The target is Translin from Archaeoglobus.

Target sequence: MRIEDCRVRLEELERAREELLKLSRELRILASKAIVAIHEDKFELADENIMKGAEIIARLREFQRFPEIFSITLEPMQEFAEAIFFEKAVKGDFDFSMDFEISHSAFITGLADAIGELRRFALSKMISNELEKAEEILGIMERIYSELLSFASFPDKLVPNLRQKLDVARAGIERTKSDLLTAKLYASLDRNR

Starting minibinder: DDDDEEELADDIDAFLEALIELVEQGDEPRAIREIRRFLRRAQRIEGRGGRRYIRRKLEALRRILAILERRERRERRRRRR

The two are predicted to dock like this:
Amino acid sequence: MRIEDCRVRLEELERAREELLKLSRELRILASKAIVAIHEDKFELADENIMKGAEIIARLREFQRFPEIFSITLEPMQEFAEAIFFEKAVKGDFDFSMDFEISHSAFITGLADAIGELRRFALSKMISNELEKAEEILGIMERIYSELLSFASFPDKLVPNLRQKLDVARAGIERTKSDLLTAKLYASLDRNR
Amino acid sequence: DDDDEEELADDIDAFLEALIELVEQGDEPRAIREIRRFLRRAQRIEGRGGRRYIRRKLEALRRILAILERRERRERRRRRR
């Protein structure tokens, strides 16, 4: 290895990094749009953004030959996984799988983050008096939490911030339980007027 | 400690389930007595060290109690008329 070999590689890495950041921004926008669409019950729009995001994932994998910068993709992949799992959960699909590969940590941490979006969705359903749907979503939140709990034993280096994400998820689940039971009690009081 | 707080959270949820049944049966006077009893016991645990979601669960019980007490006062007035 010569000094000039270092210049050639670093210039290549610089160009690759700029492209990787661009693709990562695009993926985050698509994930965010999908999440918003799911909250608005616009599932065709959500699917459209997810399909475009899958195309970005395929392009991101080409950058695996640049291990020095590939970690840039972890948060975008996590956010994209979150959108996919959020939609699956809302649709009642408990097979949390995908047809393509992302970083395993992003898969797991994205699934953990989906619990937060599910809480937001459940609260929206309580406000619109869709208590049976809210209860269904709460059950899904608890199922996801239960499946992820054993992953908290893995080192933080392998699954970044998972324990913290699960603590937040647990608190959200407990608040959602109380909100739902309170809403059911108010409904019972209204019936006995 | 954490185990005590998780037990309290489960206890609050179980208590809310029981309250729903009491209200469904029309036994609101008993619901009022049971909430008062439960809140007295829970106050010993709710200090500054309590988790936020535990405090929120207890606040919901206090709001329900206020609603039930207001309904009881209105019912007593109707019976005297």

Every structure and every effect on binding described here was computed rather than measured.

## Round 1

With Ala9→Leu, the binder was predicted to be on par with the starting design, which stayed the current lead. Neither side chain at this helix 1 position made steady contact with the target, and the contact shifts elsewhere brought no net benefit.

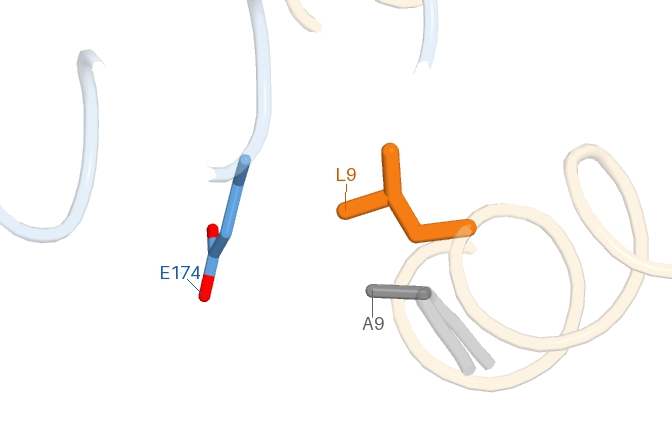
Ala9→Leu near target Glu174, with the old side chain gray, the new one orange and the target's residues blue. Here and below, any dashes link polar atoms that lie close in one sampled model; a bond that most other predictions lack is treated as absent in the text.

## Round 2

Glu24→Asp did essentially nothing to predicted binding and was not kept. The shorter acid on helix 1 preserved both the hydrogen bond to target Ser188 and the salt bridge to target Arg191, so either length apparently served.

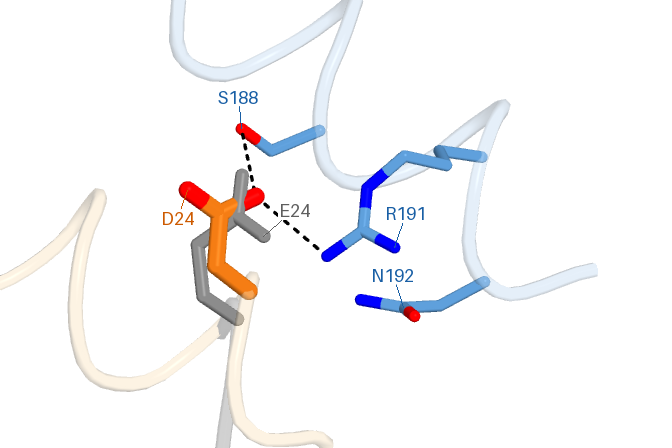
Glu24→Asp with target Ser188, Arg191 and Asn192.

## Round 3

After Glu17→Asn + Ile20→Pro + Ile67→Val, modelled binding deteriorated sharply. In the current lead, Glu17 lay against target Leu181, Ile20 against target Lys184 and Leu185, and Ile67 on helix 3 against target Tyr186. The variant could not be placed reliably. Proline may have disrupted helix 1, though its effect was not isolated.

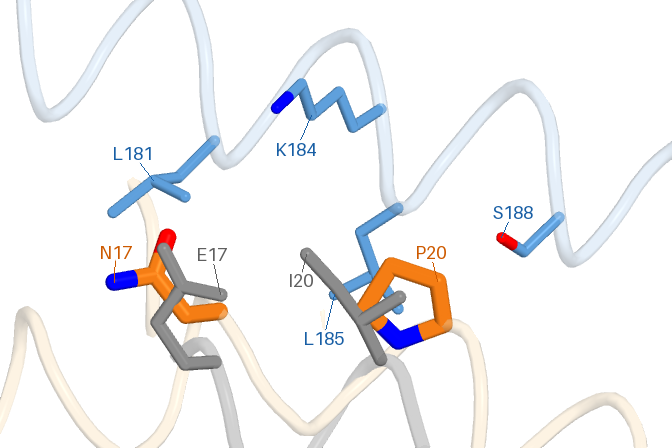
Ile20→Pro and Glu17→Asn, overlaid on the earlier pose, with target Leu181, Lys184 and Leu185.

## Round 4

Once Ala9→Val + Tyr53→Ile + Arg63→Met were in, expected affinity was far lower. On helix 3, Tyr53 had covered target Ala171, Glu174 and Arg175, while Arg63 only grazed target Tyr186. Losing the broad aromatic ring is a plausible cause, but no dependable complex emerged to check that against.

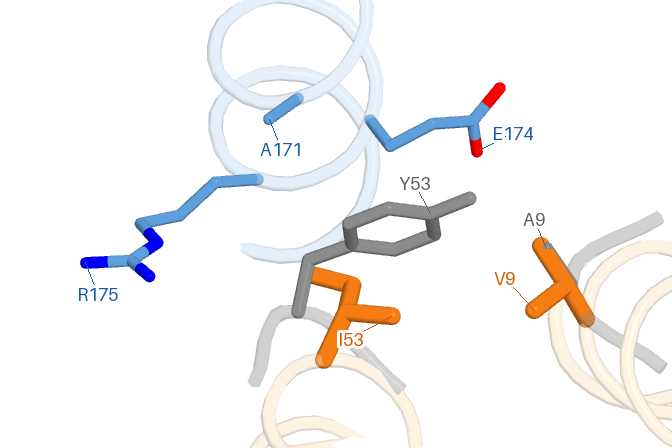
Tyr53→Ile and Ala9→Val with target Ala171, Glu174 and Arg175.

## Round 5

Arg56→Lys was predicted to bind about as tightly as the current lead and was set aside. Lysine on helix 3 still rested against target Arg175 without the close approach of positive charges, suggesting that this repulsion had cost little.

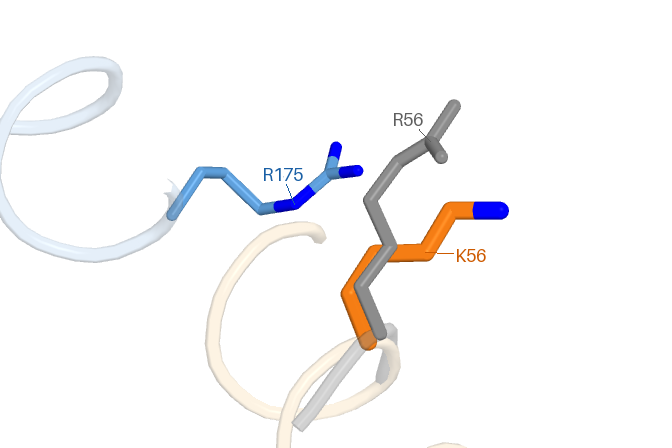
Arg56→Lys beside target Arg175.

## Round 6

Leu16→Gln + Gly47→Arg reduced predicted binding. Leu16 on helix 1 had touched target Leu181, whereas Gly47 sat in a loop with no steady target contact. The variant's placement was uncertain, so the contacts could not show which substitution was responsible.

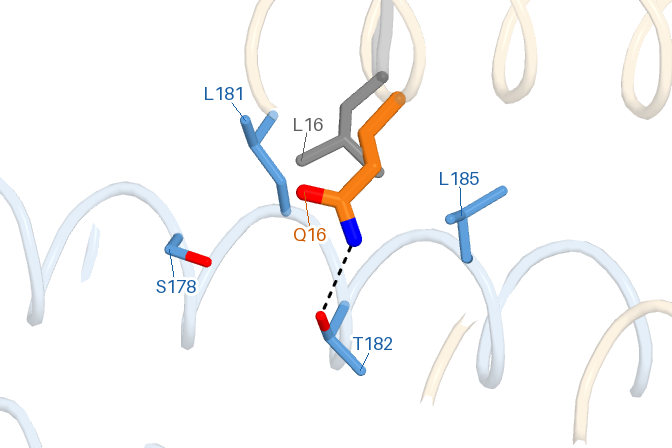
Leu16→Gln with target Ser178, Leu181, Thr182 and Leu185.

## Round 7

Computed binding deteriorated badly after Ile20→Ala, leaving the starting design in the lead. No well-defined binding mode remained. Alanine's methyl group probably could not replace isoleucine against target Lys184 and Leu185, which pointed to position 20 as a hydrophobic anchor.

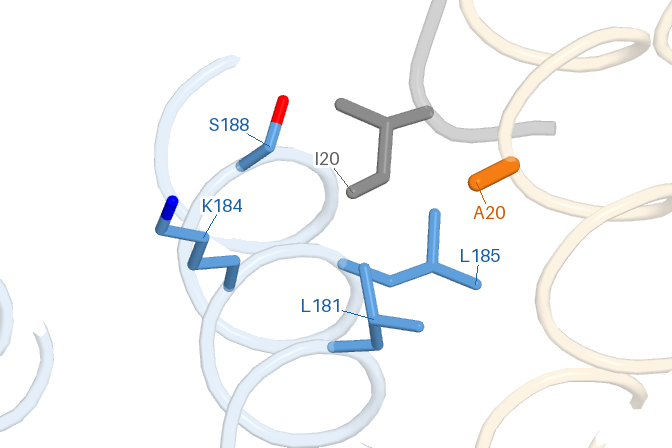
Ile20→Ala with target Leu181, Lys184 and Leu185.

## Round 8

With Asp13→Thr + Glu17→Ala + Ala42→Val in place, expected affinity was higher, and this became the current lead. Asp13 on helix 1 had held a negative charge near target Glu174. Threonine instead hydrogen-bonded to that glutamate and nestled against it and target Lys177. Ala17 only brushed target Leu181, and position 42 on helix 2 stayed out of contact. Trading repulsion for a hydrogen bond may have helped, but the substitutions were not tested separately.

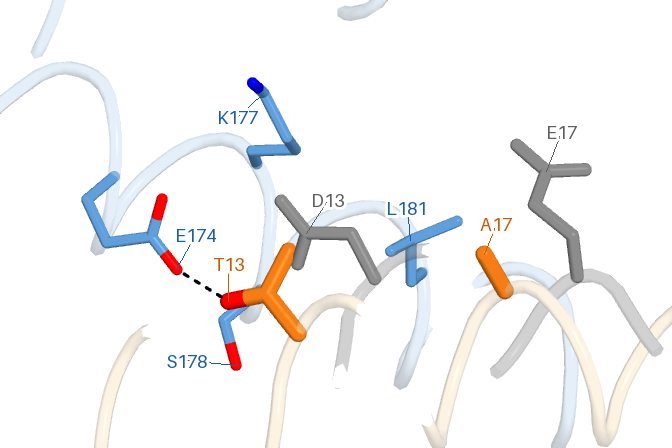
Asp13→Thr and Glu17→Ala with target Glu174, Lys177 and Leu181.

## Round 9

Ile20→Leu gave a binder predicted to be tighter than the current lead and was carried forward. The side chain's contacts moved from target Leu181 and Leu185 to Lys184 and Leu185, and binder Val23 regained contact with target Leu189. Leucine kept the bulk that alanine had lacked, and its different branching presumably fitted better.

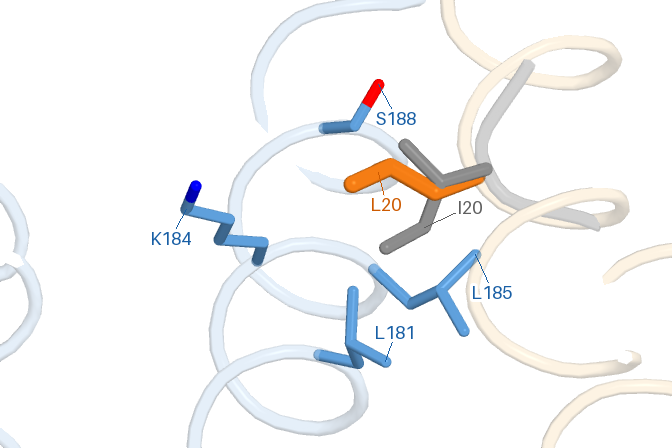
Ile20→Leu with target Leu181, Lys184 and Leu185.

## Round 10

Val23→Ser + Leu68→Trp greatly reduced modelled binding. Val23 on helix 1 had sat against target Leu185 and Leu189, and serine exchanged that for hydrogen bonds with target Ser188 and Asn192. Trp68 on helix 3 touched target Leu189, as leucine had, while binder Thr13 lost its hold on target Glu174. Either the lost hydrophobic contact or tryptophan's bulk could have outweighed the new polar bonds.

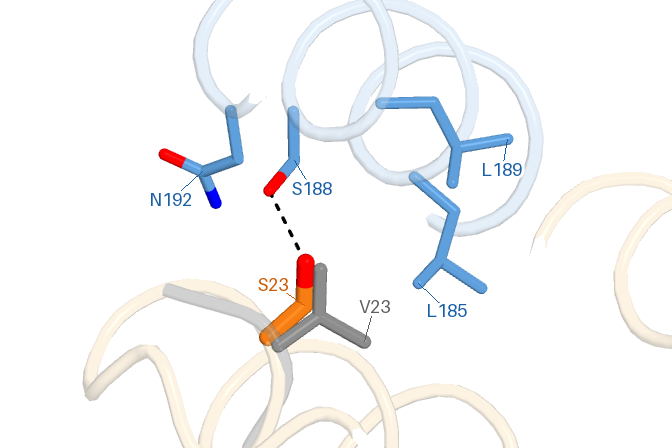
Val23→Ser with target Leu185, Ser188, Leu189 and Asn192.

## Round 11

Predicted binding fell steeply after Leu16→Tyr + Val23→Gln + Arg71→Ile. Tyr16 left target Ser178 to lie across Leu181, Thr182 and Leu185, and Gln23 kept valine's partners. On helix 3, Arg71 had hydrogen-bonded to the target backbone at Leu189 and Asn192, which isoleucine's side chain cannot do, and Ile71 made no steady contact. Binder Thr13 also disengaged, so several causes were possible.

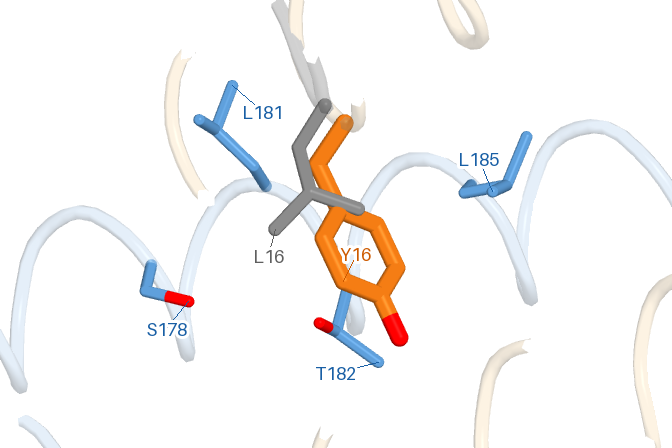
Leu16→Tyr with target Ser178, Leu181, Thr182 and Leu185.

## Round 12

Once Leu19→His + Ala60→Tyr were introduced, expected affinity was much lower. Leu19 on helix 1 had leaned on target Leu185, and Ala60 on helix 3 had just reached target Thr182 and Tyr186. A polar histidine may have suited the leucine patch poorly, but without a trustworthy model of the complex that remained a guess.

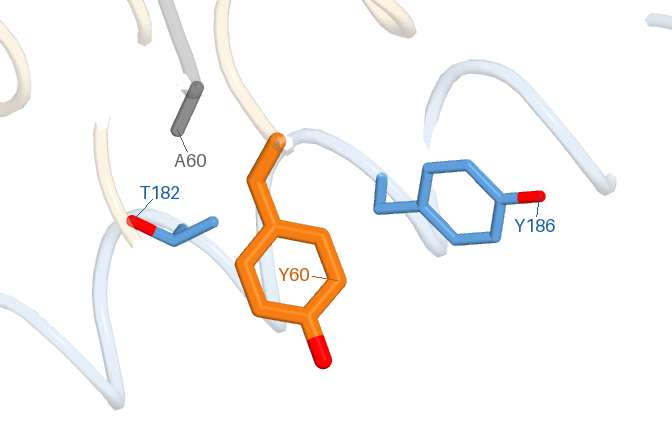
Ala60→Tyr with target Thr182 and Tyr186.

## Round 13

Leu16→Gln + Lys57→Gln was predicted to be level with the current lead and was not adopted. Gln16 kept leucine's contacts with target Ser178 and Leu181 and added hydrogen bonds to Ser178 and Thr182. Gln57 on helix 3 still bonded to those same hydroxyls but gave up lysine's salt bridge to target Asp179. Binder Thr13 also lost target Glu174 and Lys177, so gains and losses may have cancelled.

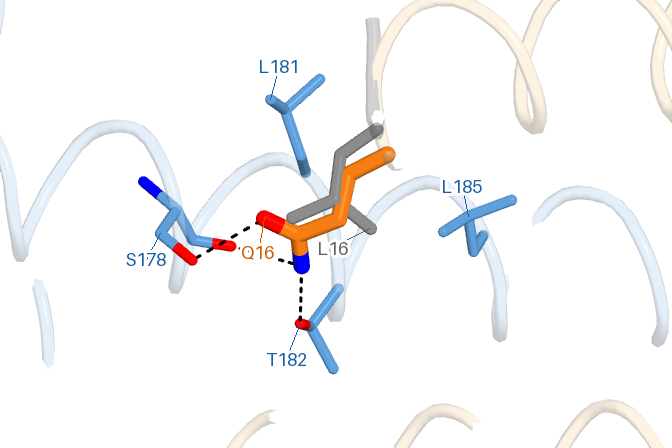
Leu16→Gln with target Ser178, Leu181, Thr182 and Leu185.

## Round 14

Ala9→Leu + Ala60→Ser + Arg63→His improved computed binding, and the variant took the lead. Where arginine had only skimmed target Tyr186, His63 pressed against it and formed a hydrogen bond. Leu9 reached further than alanine, onto target Glu174 and Arg175, while Ser60 remained marginal. Binder Tyr53 gained a hydrogen bond to target Asp179, and binder Thr13 lost its contacts. Ala9→Leu alone had been neutral in round 1, so any benefit from it apparently depended on other substitutions.

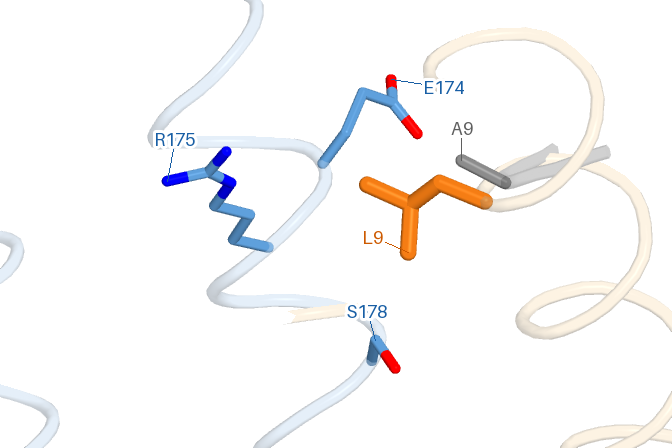
Ala9→Leu with target Glu174, Arg175 and Ser178.

## Round 15

After Leu16→Gln + Lys57→Gln was applied to this lead, predicted binding improved, and the pair was kept. Both glutamines again hydrogen-bonded to target Ser178 and Thr182, at the expense of the salt bridge to target Asp179. Gln16 also preserved leucine's contacts with target Leu181 and Leu185. Unlike in round 13, binder Thr13 had already let go of the target, which may explain why the same pair now gave a net gain.

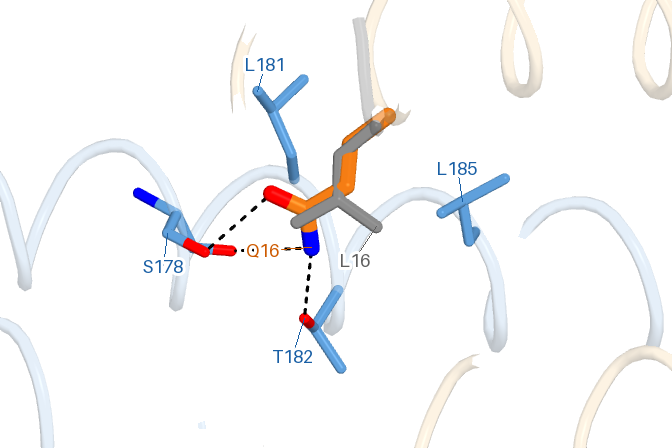
Leu16→Gln with target Ser178, Leu181, Thr182 and Leu185.

## Round 16

With Ala17→Thr + Ser60→Phe in the sequence, expected affinity was about unchanged, and the current lead stood. Phe60 settled against target Thr182 and Tyr186, which serine had hardly reached, while Thr17 made less contact with target Leu181 than alanine had. A ring evidently fitted at position 60, but brought no net gain in this pairing.

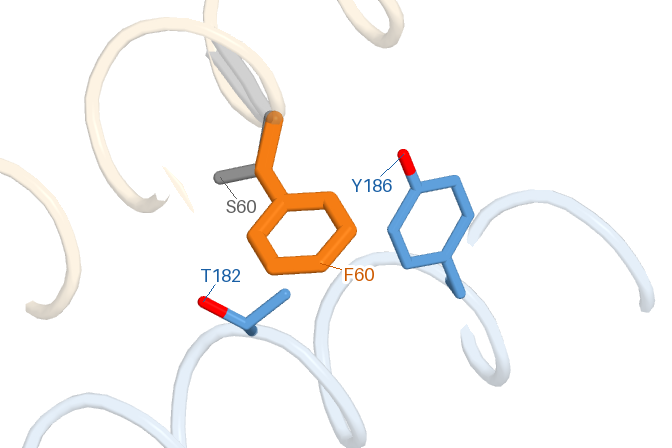
Ser60→Phe with target Thr182 and Tyr186.

## Round 17

Glu5→Val + Tyr53→Leu + His63→Gln was predicted to bind more loosely than the current lead and was dropped. Val5 on helix 1 lost glutamate's salt bridge to target Arg175. Leu53 scarcely reached that arginine and lacked the hydroxyl for tyrosine's hydrogen bonds to its backbone and to target Asp179. Gln63 kept the hydrogen bond to target Tyr186 but not the packing. Any of these losses could have contributed.

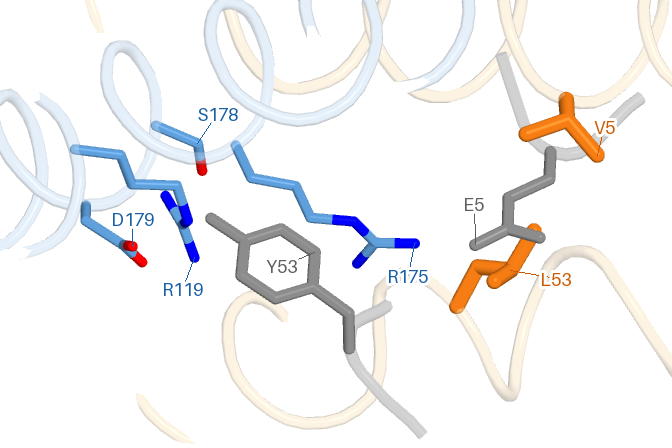
Tyr53→Leu and Glu5→Val with target Arg119, Arg175, Ser178 and Asp179.

## What the predictions favored

The best design came from round 15 and was predicted to bind far better than the start. It carried Ala9→Leu + Asp13→Thr + Leu16→Gln + Glu17→Ala + Ile20→Leu + Ala42→Val + Lys57→Gln + Ala60→Ser + Arg63→His.

Final sequence: DDDDEEELLDDITAFQAALLELVEQGDEPRAIREIRRFLRRVQRIEGRGGRRYIRRQLESLRHILAILERRERRERRRRRR

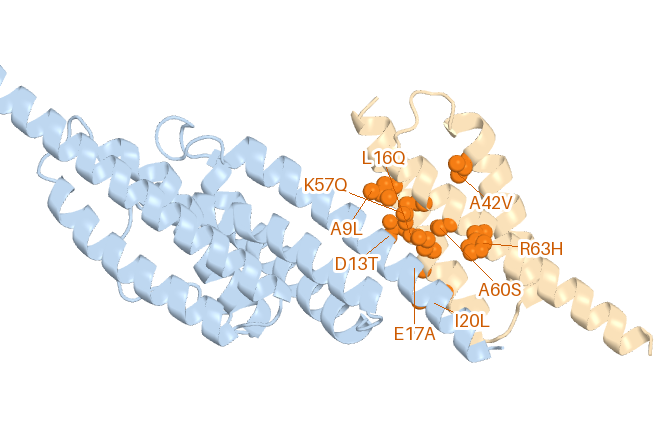
The final complex, with the target pale blue, the binder pale orange and side chains that differ from the start as orange spheres.

The predictions favored binder helices 1 and 3 lying along one target helix and matching its chemistry. Target Leu181, Leu185 and Leu189 were best covered by aliphatic side chains, most clearly leucine at binder position 20, supported by Leu19, Val23, Ile64, Ile67 and Leu68.

The hydroxyls of target Ser178 and Thr182 suited glutamines at binder positions 16 and 57, although that advantage depended on the surrounding sequence. Rings able to hydrogen-bond featured on either side, with binder Tyr53 at target Arg175 and Asp179, and binder His63 at target Tyr186. At the ends of the interface, binder Glu5 and Glu6 paired with target Arg175 and Arg170, and binder Arg71 bonded to the target backbone.

The clearest thing to avoid was shrinking position 20. With less certainty, since the substitutions came in groups, the predictions also disfavored proline within helix 1, an acid at position 13, polar residues at 19 or 23, and aliphatic replacements for Tyr53 or Arg71.